The binder studied here, an antibody Fv, covers a patch of helices and loops on a contact-dependent growth inhibition system immunity protein from Nocardiopsaceae. That surface mixes acidic side chains with polar and hydrophobic ones.

Target sequence: METPEEKYKNLSYLFNCYLHQDWTIEGENLSEVFDSSQALQNLSGGIQREAETLLAEEYDNQFLDDIFFGQWGAGYEPEADGLDDWQHVLKEIVRYCDRYTEVE

Starting antibody: VH: EVQLQQSGAELVKPGASVKLSCKASGYTFPSHIMHWVKQRPGRGLEWIGRIKEESGKSKYNEKFKSKATLTVDKPSSTAYMQLSSLTSEDSAVYYCARYGYGGYITSYYWGQGTTLTVSS VL: QAVVTQESALTTSPGETVTLTCRSSTGIDRRRHFVNWVQEKPDHLFTGLIGGRNNRNPGVPARFSGSLIGNKAALTITGAQTEDEAIYFCALQLKNDSVFGGGTKLTVL

Predicted structure:
């Protein structure tokens, strides 16, 4: 059984190392951030699986806000991609990761 | 151990340009972002801008966009700030402050400052 | 442009708990904004104290803690020491800007 830290290690890395308080140096939106980093692209399979796992938990918006803004220190906000909340951000992450798990 | 070493004091004439340096050592994270800050007596601290050491991409305080240019030399782990068209308002102590991101820990360190005096 | 405000001066004694505050004219969103804290000692010696989500910088004594309460950020020193006498700045990290407060001169008598 995975611990919570093992369960989301790749997804939290995206936020800790890229989508942090200085995140706009990385890019203007999710796609630019992913495109800027081979390291993120190499982790896209793990990031995708963990995003799918988190979506399947069906947590409410307040709980997801506490994870992303609080625990993982996100500087990135859903509004940067015109998205309403973290549920939509997670769906977008899953869709974008398909780009790198199949072709690259 | 010393994490950031800034270049020495500068005395320059109005209208000139100067290039200040900030060399990083000691710690390594997945991502490093160097911030630059201006301090004048009685004026507190002003944020100038930031640059990602790995890519050279930068963002500026709008107030400083025409004054400051940030660059990096990756092989030497040295960040630079060039200040152009100097006036007496540019006389200040300038700091670099380095953020390391990764592993749920954000670490940042400040350089010792470089005093710039612009005098006719 | 946001204006960040701090107490101009505070006095405490060794062993006391003191709290420095930082507030923004445009407000601080506890979940979305970041406030960094830095200490300035004589001869322009700056030490980063708090960054990220109230994360204490490595090597910073445990008596320093950061928090976001209501519409303001706070730096708390639990059990102040004489060497804590310094000027403390907060910086509100915005999307494409960082705005410093005016600094709080802390005196420890």

The structures and binding outcomes are all computational estimates, and none has been measured. Numbering is sequential along each chain, and binder residues are marked heavy-chain or light-chain. Each trial is made from and compared with the reference, the best design so far.

Q: What do heavy-chain I33→N and light-chain R31→S do?

A: Predicted affinity is lower. In CDR-H1, the asparagine hydrogen-bonds to target D22 but gives up isoleucine's packing on I25. In CDR-L1, serine cannot replace arginine's salt bridge to target D65, hydrogen bond to Q62 or packing on F69. The pose also shifts, so the cause is hard to place.

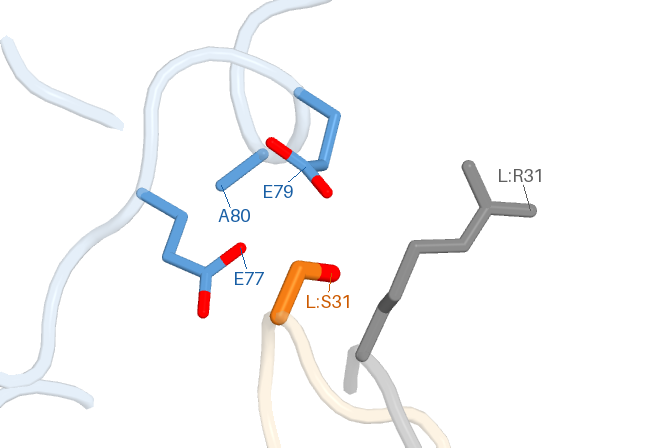
Light-chain R31→S near target E77, E79 and A80, with the old side chain gray, the new one orange and the target blue. These views use one predicted model apiece and draw its polar contacts as dashes; the text follows the consensus of the predictions, so the two can differ.

Q: How about heavy-chain S31→L with Y101→F?

A: The pair lowers predicted affinity. Leucine adds packing on target Y13 and C17. The CDR-H3 tyrosine, however, lay against target H20, Q21 and D22 and hydrogen-bonded to D22. Phenylalanine, lacking the hydroxyl, keeps only H20, which may outweigh leucine's gain.

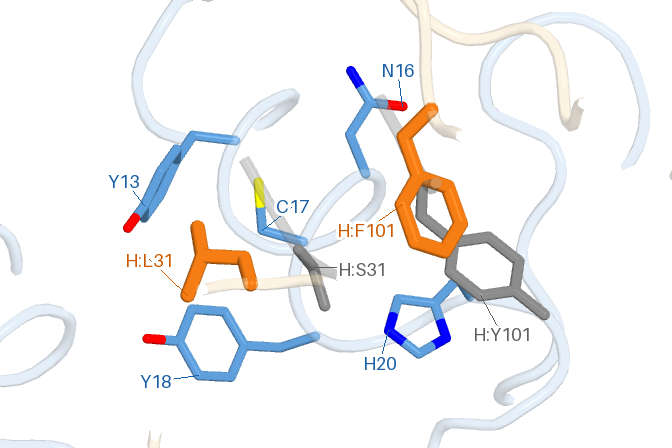
Heavy-chain Y101→F and S31→L beside target Y13, C17 and H20.

Q: What follows from heavy-chain S31→D and R50→Y, plus light-chain G52→A?

A: Predicted affinity drops. In CDR-H2, tyrosine still hydrogen-bonds to target D22, but arginine's salt bridge there and its bond to T24 are gone. The aspartate gains a backbone hydrogen bond to target Y13, while the alanine loses glycine's to Q21. The pose shifts, and losing a positive charge beside D22 is one plausible cost.

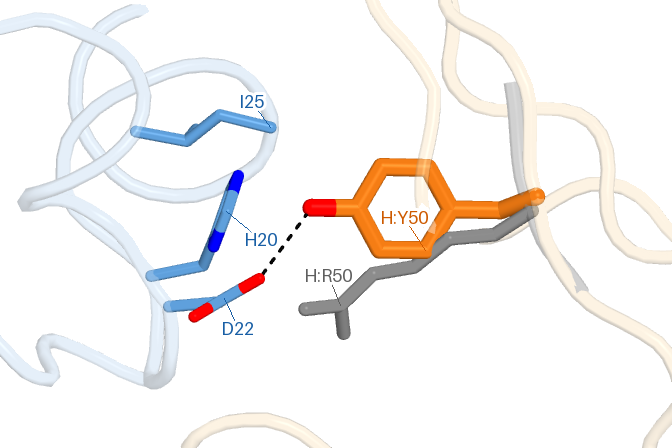
Heavy-chain R50→Y with target H20, D22 and I25.

Q: And light-chain R53→V with K95→Y?

A: Predicted affinity is much lower. The CDR-L2 arginine hydrogen-bonded to the target backbone at F69 and A74, whereas the short, nonpolar valine makes no lasting contact. In CDR-L3, tyrosine abandons lysine's packing and backbone bond at target T24 and only grazes Q21.

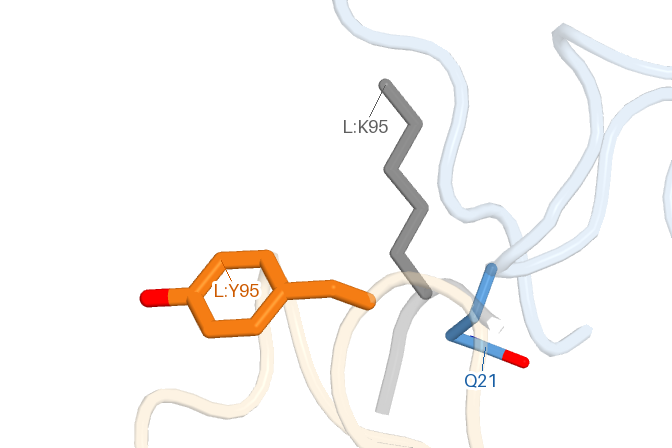
Light-chain K95→Y near target Q21.

Q: What happens with heavy-chain Y99→L and light-chain F34→Y?

A: There is a large fall in predicted affinity. Leucine packs on target Q21. The CDR-L1 phenylalanine rested on target Q21 and G73 to G75, and tyrosine trades some of that packing for hydrogen bonds to the A74 and G75 backbone. Light-chain R31 loses its bond to target Q62, but the contacts hardly explain so large a drop.

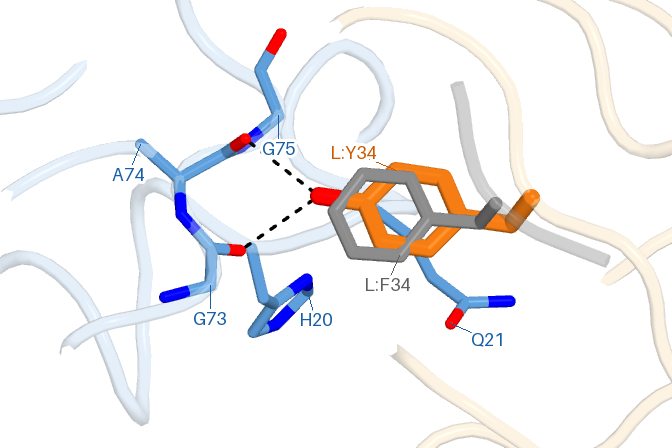
Light-chain F34→Y against target Q21, G73, A74 and G75.

Q: How do heavy-chain Y101→P and Y104→D fare with light-chain G52→L?

A: They leave predicted affinity far lower. Proline loses the hold on target H20 to D22, and aspartate loses the second tyrosine's bond to S12 and packing on N16 and W72. Leucine packs on target G73 but forfeits the backbone bond to Q21. Removing both large rings probably leaves CDR-H3 little to grip with.

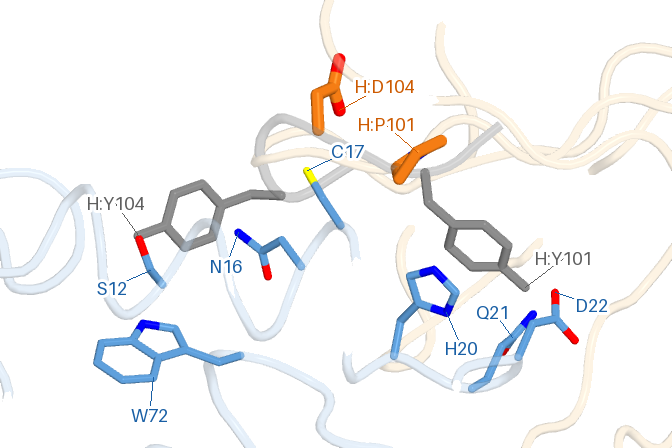
Heavy-chain Y101→P and Y104→D with target S12, N16, H20, D22 and W72.

Q: What about heavy-chain I51→V and Y101→F, with light-chain F34→M?

A: Predicted affinity ends up lower. Valine, like isoleucine, only brushes target I25. The new phenylalanine packs on target N16 and H20 but again lacks the D22 bond. Methionine keeps target Q21 and A74 while losing G73 and G75, perhaps because a flat ring covers glycine backbone better.

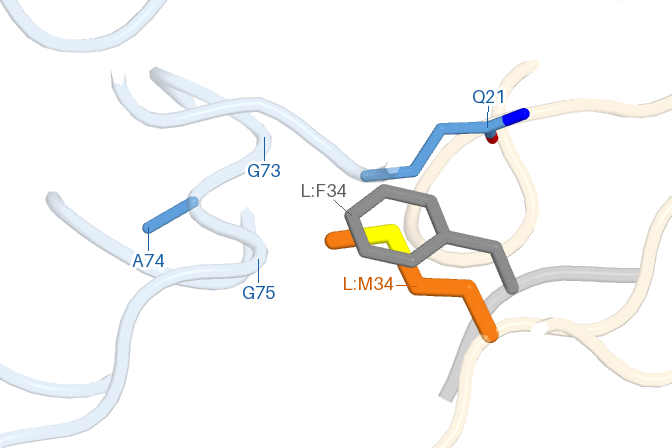
Light-chain F34→M beside target Q21 and G73 to G75.

Q: What comes of heavy-chain S58→T and G103→N, with light-chain R30→Y?

A: Predicted affinity is higher, and this becomes the reference. The CDR-H3 asparagine makes a backbone hydrogen bond to target N16, which glycine scarcely reached. Threonine remains marginal to target I25, and tyrosine brushes F69 where arginine had no steady partner. The new bond may help, though no substitution is tested alone.

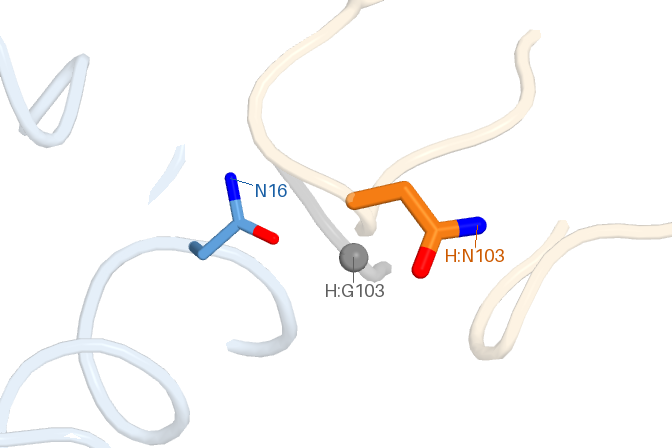
Heavy-chain G103→N next to target N16.

Q: What is the effect of heavy-chain K59→Y and Y99→P?

A: This variant has lower predicted affinity. The CDR-H2 lysine packed on target T24 and I25 and paired with E28, while the uncharged tyrosine merely skims I25. Proline makes as little contact as the residue it replaces, but may reshape CDR-H3, since heavy-chain Y104 loses its bond to target S12.

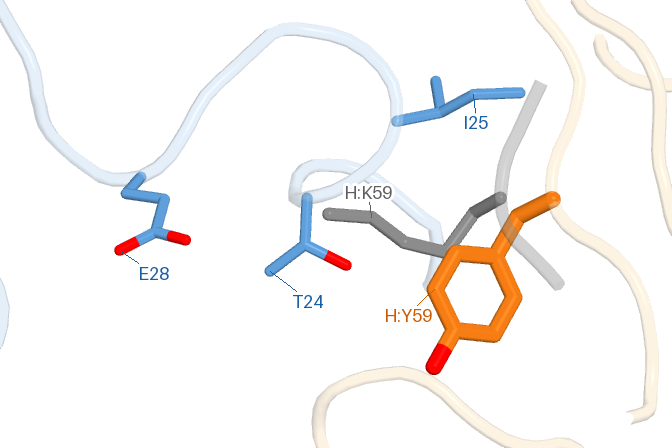
Heavy-chain K59→Y with target T24, I25 and E28.

Q: How do heavy-chain I33→V and G102→A do alongside light-chain Q93→D?

A: Together they give lower predicted affinity. Valine preserves the packing on target D22, and alanine stays at the fringe of N16. The CDR-L3 aspartate packs on target Q21 but brings a negative charge close to D22, making repulsion the likeliest explanation.

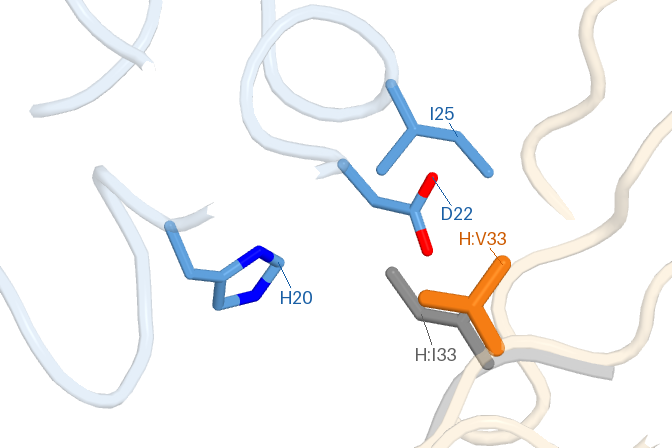
Heavy-chain I33→V near target H20, D22 and I25.

Q: And heavy-chain I33→V paired with Y108→I?

A: Predicted affinity rises, and both substitutions enter the reference. Valine packs on target D22 as before, and neither residue at heavy-chain 108 has a steady target contact. The effect may be indirect: light-chain N36 and G52 gain hydrogen bonds to target Q21, and light-chain Q93 gains one to D22. Evidently valine alone need not be harmful.

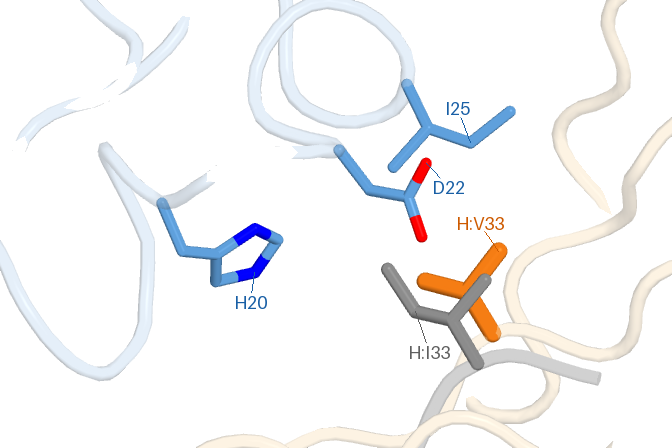
Heavy-chain I33→V with target H20, D22 and I25.

Q: What do heavy-chain S31→P and G102→P do with light-chain R32→H?

A: Predicted affinity falls steeply. The CDR-L1 arginine formed salt bridges with target E77 and E79. Histidine, shorter and mostly neutral, keeps only packing and a hydrogen bond at E77. The prolines replace residues with little contact, but could also strain their loops.

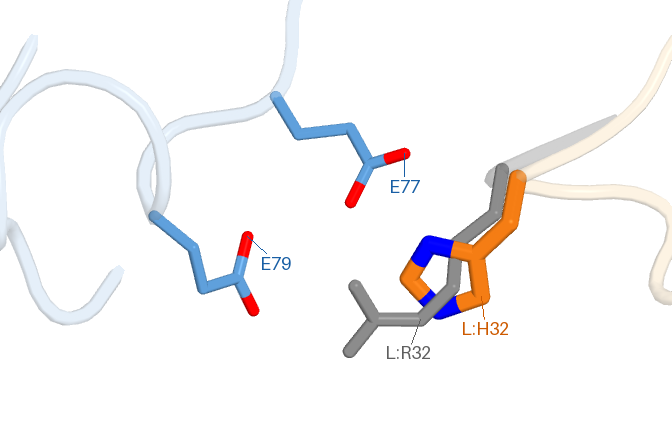
Light-chain R32→H beside target E77 and E79.

Q: What happens when heavy-chain Y101→P joins light-chain G52→P?

A: The result is a much lower predicted affinity. The heavy-chain proline again loses tyrosine's contacts with target H20 to D22, and heavy-chain Y104 lets go of S12. The light-chain proline packs on target Q21 but loses glycine's backbone bond to it. Both losses center on one target loop, which suggests its importance.

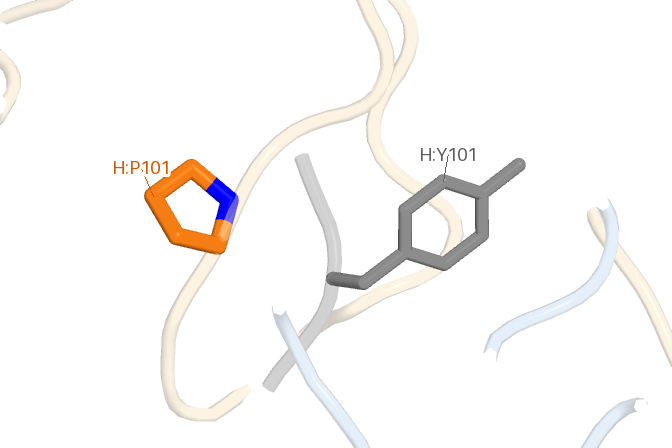
Heavy-chain Y101→P, with no target residue near enough to be drawn.

Q: How about heavy-chain K57→Q with light-chain F34→N and K95→N?

A: Predicted affinity is far below the reference's. The variant cannot be placed reliably on the target, so its contacts are unknown. The heavy-chain lysine had bonded to the backbone of target E26, the phenylalanine covered Q21, A74 and G75, and the light-chain lysine held T24. Changing all three may remove too much support.

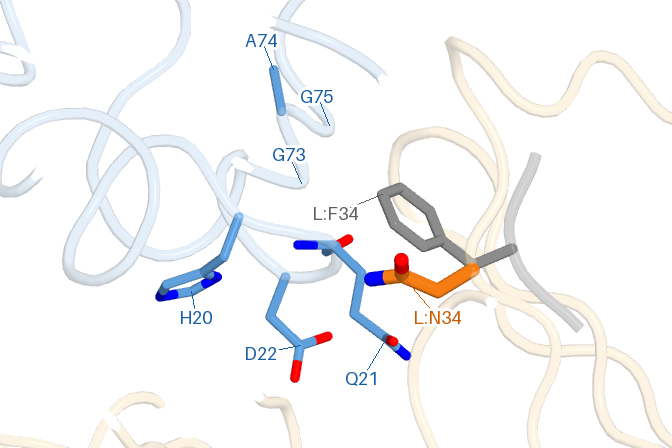
Light-chain F34→N, laid onto the reference pose near target Q21, A74 and G75.

Q: What follows from heavy-chain P30→N, T58→H and Y99→D?

A: Predicted affinity is sharply lower. Asparagine loses proline's packing on target C17, and histidine stays peripheral to I25. Aspartate places another negative charge near target D22, and heavy-chain Y101 loses its bond to that residue. Repulsion may be unsettling the center of the interface.

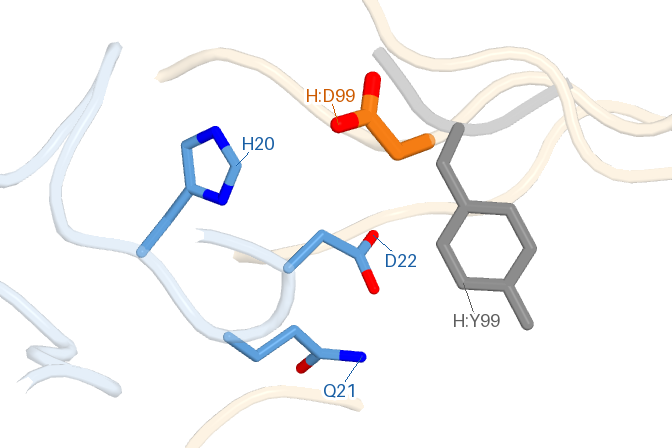
Heavy-chain Y99→D near target H20, Q21 and D22.

Q: What about heavy-chain K52→Q, G100→E and G102→A?

A: These raise predicted affinity and are carried into the reference. In CDR-H2, glutamine keeps the packing on target I25 and replaces the E26 salt bridge with a hydrogen bond. Glutamate has no steady contact, and alanine just grazes target N16. Heavy-chain S31 now engages target C17 and H20, and heavy-chain Y101 adds a bond to the D22 backbone. Replacing two glycines might steady CDR-H3, but the credit cannot be divided.

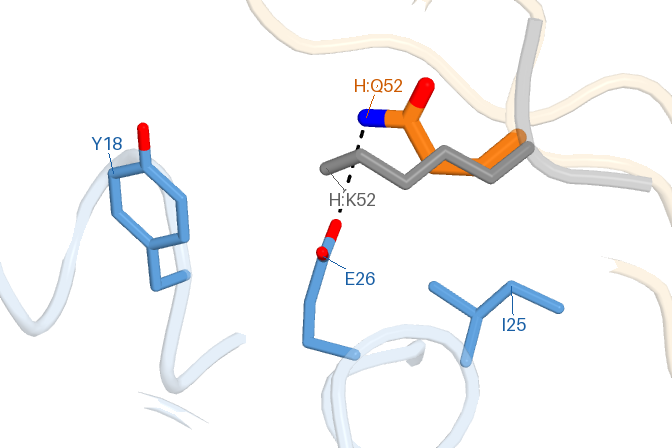
Heavy-chain K52→Q with target Y18, I25 and E26.

Q: How do heavy-chain S31→V and Y101→E fare with light-chain F34→I?

A: Predicted affinity goes down. Valine packs on target C17 but loses serine's hydrogen bonds to C17 and H20. Glutamate keeps packing on target H20 while replacing tyrosine's bonds to D22 with a like charge. Isoleucine retains target Q21 but loses G75. Any of these could contribute.

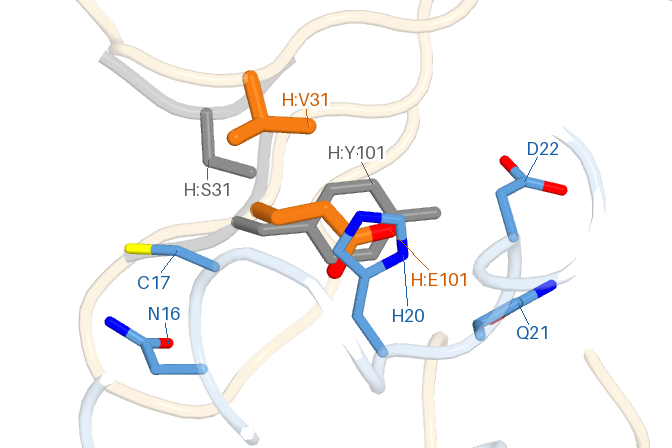
Heavy-chain Y101→E and S31→V beside target C17, H20, Q21 and D22.

The best design overall combines heavy-chain I33→V, K52→Q, S58→T, G100→E, G102→A, G103→N and Y108→I with light-chain R30→Y. Its predicted affinity is much higher than the starting antibody's, and its interface is modelled with confidence.

Final antibody: VH: EVQLQQSGAELVKPGASVKLSCKASGYTFPSHVMHWVKQRPGRGLEWIGRIQEESGKTKYNEKFKSKATLTVDKPSSTAYMQLSSLTSEDSAVYYCARYEYANYITSIYWGQGTTLTVSS VL: QAVVTQESALTTSPGETVTLTCRSSTGIDYRRHFVNWVQEKPDHLFTGLIGGRNNRNPGVPARFSGSLIGNKAALTITGAQTEDEAIYFCALQLKNDSVFGGGTKLTVL

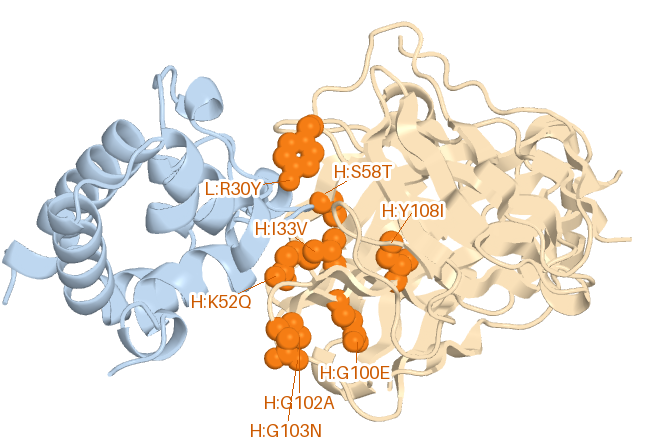
The whole final complex, with the target pale blue, the binder pale orange and substituted side chains as orange spheres.

So what does this target want? Bearing in mind that substitutions always came in groups, the predictions favor surrounding its H20 to D22 loop with rings and hydrogen-bond donors. Heavy-chain Y101 supplies both, supported by heavy-chain S31, H35 and R50 and light-chain N36, Q93 and the backbone of G52. Aromatic side chains also suit heavy-chain 104, against target S12, N16 and W72, and light-chain 34, where phenylalanine covers Q21 and G75.

Toward the edges, the predictions favor long, positive side chains: light-chain R31 for target D65, light-chain R32 for E77 and E79, light-chain R53 for the F69 and A74 backbone, and heavy-chain K59 and light-chain K95 for E28. A neutral glutamine can serve target E26. They disfavor acidic residues close to target D22, prolines at heavy-chain 99, 101 and 102, and anything larger than glycine at light-chain 52.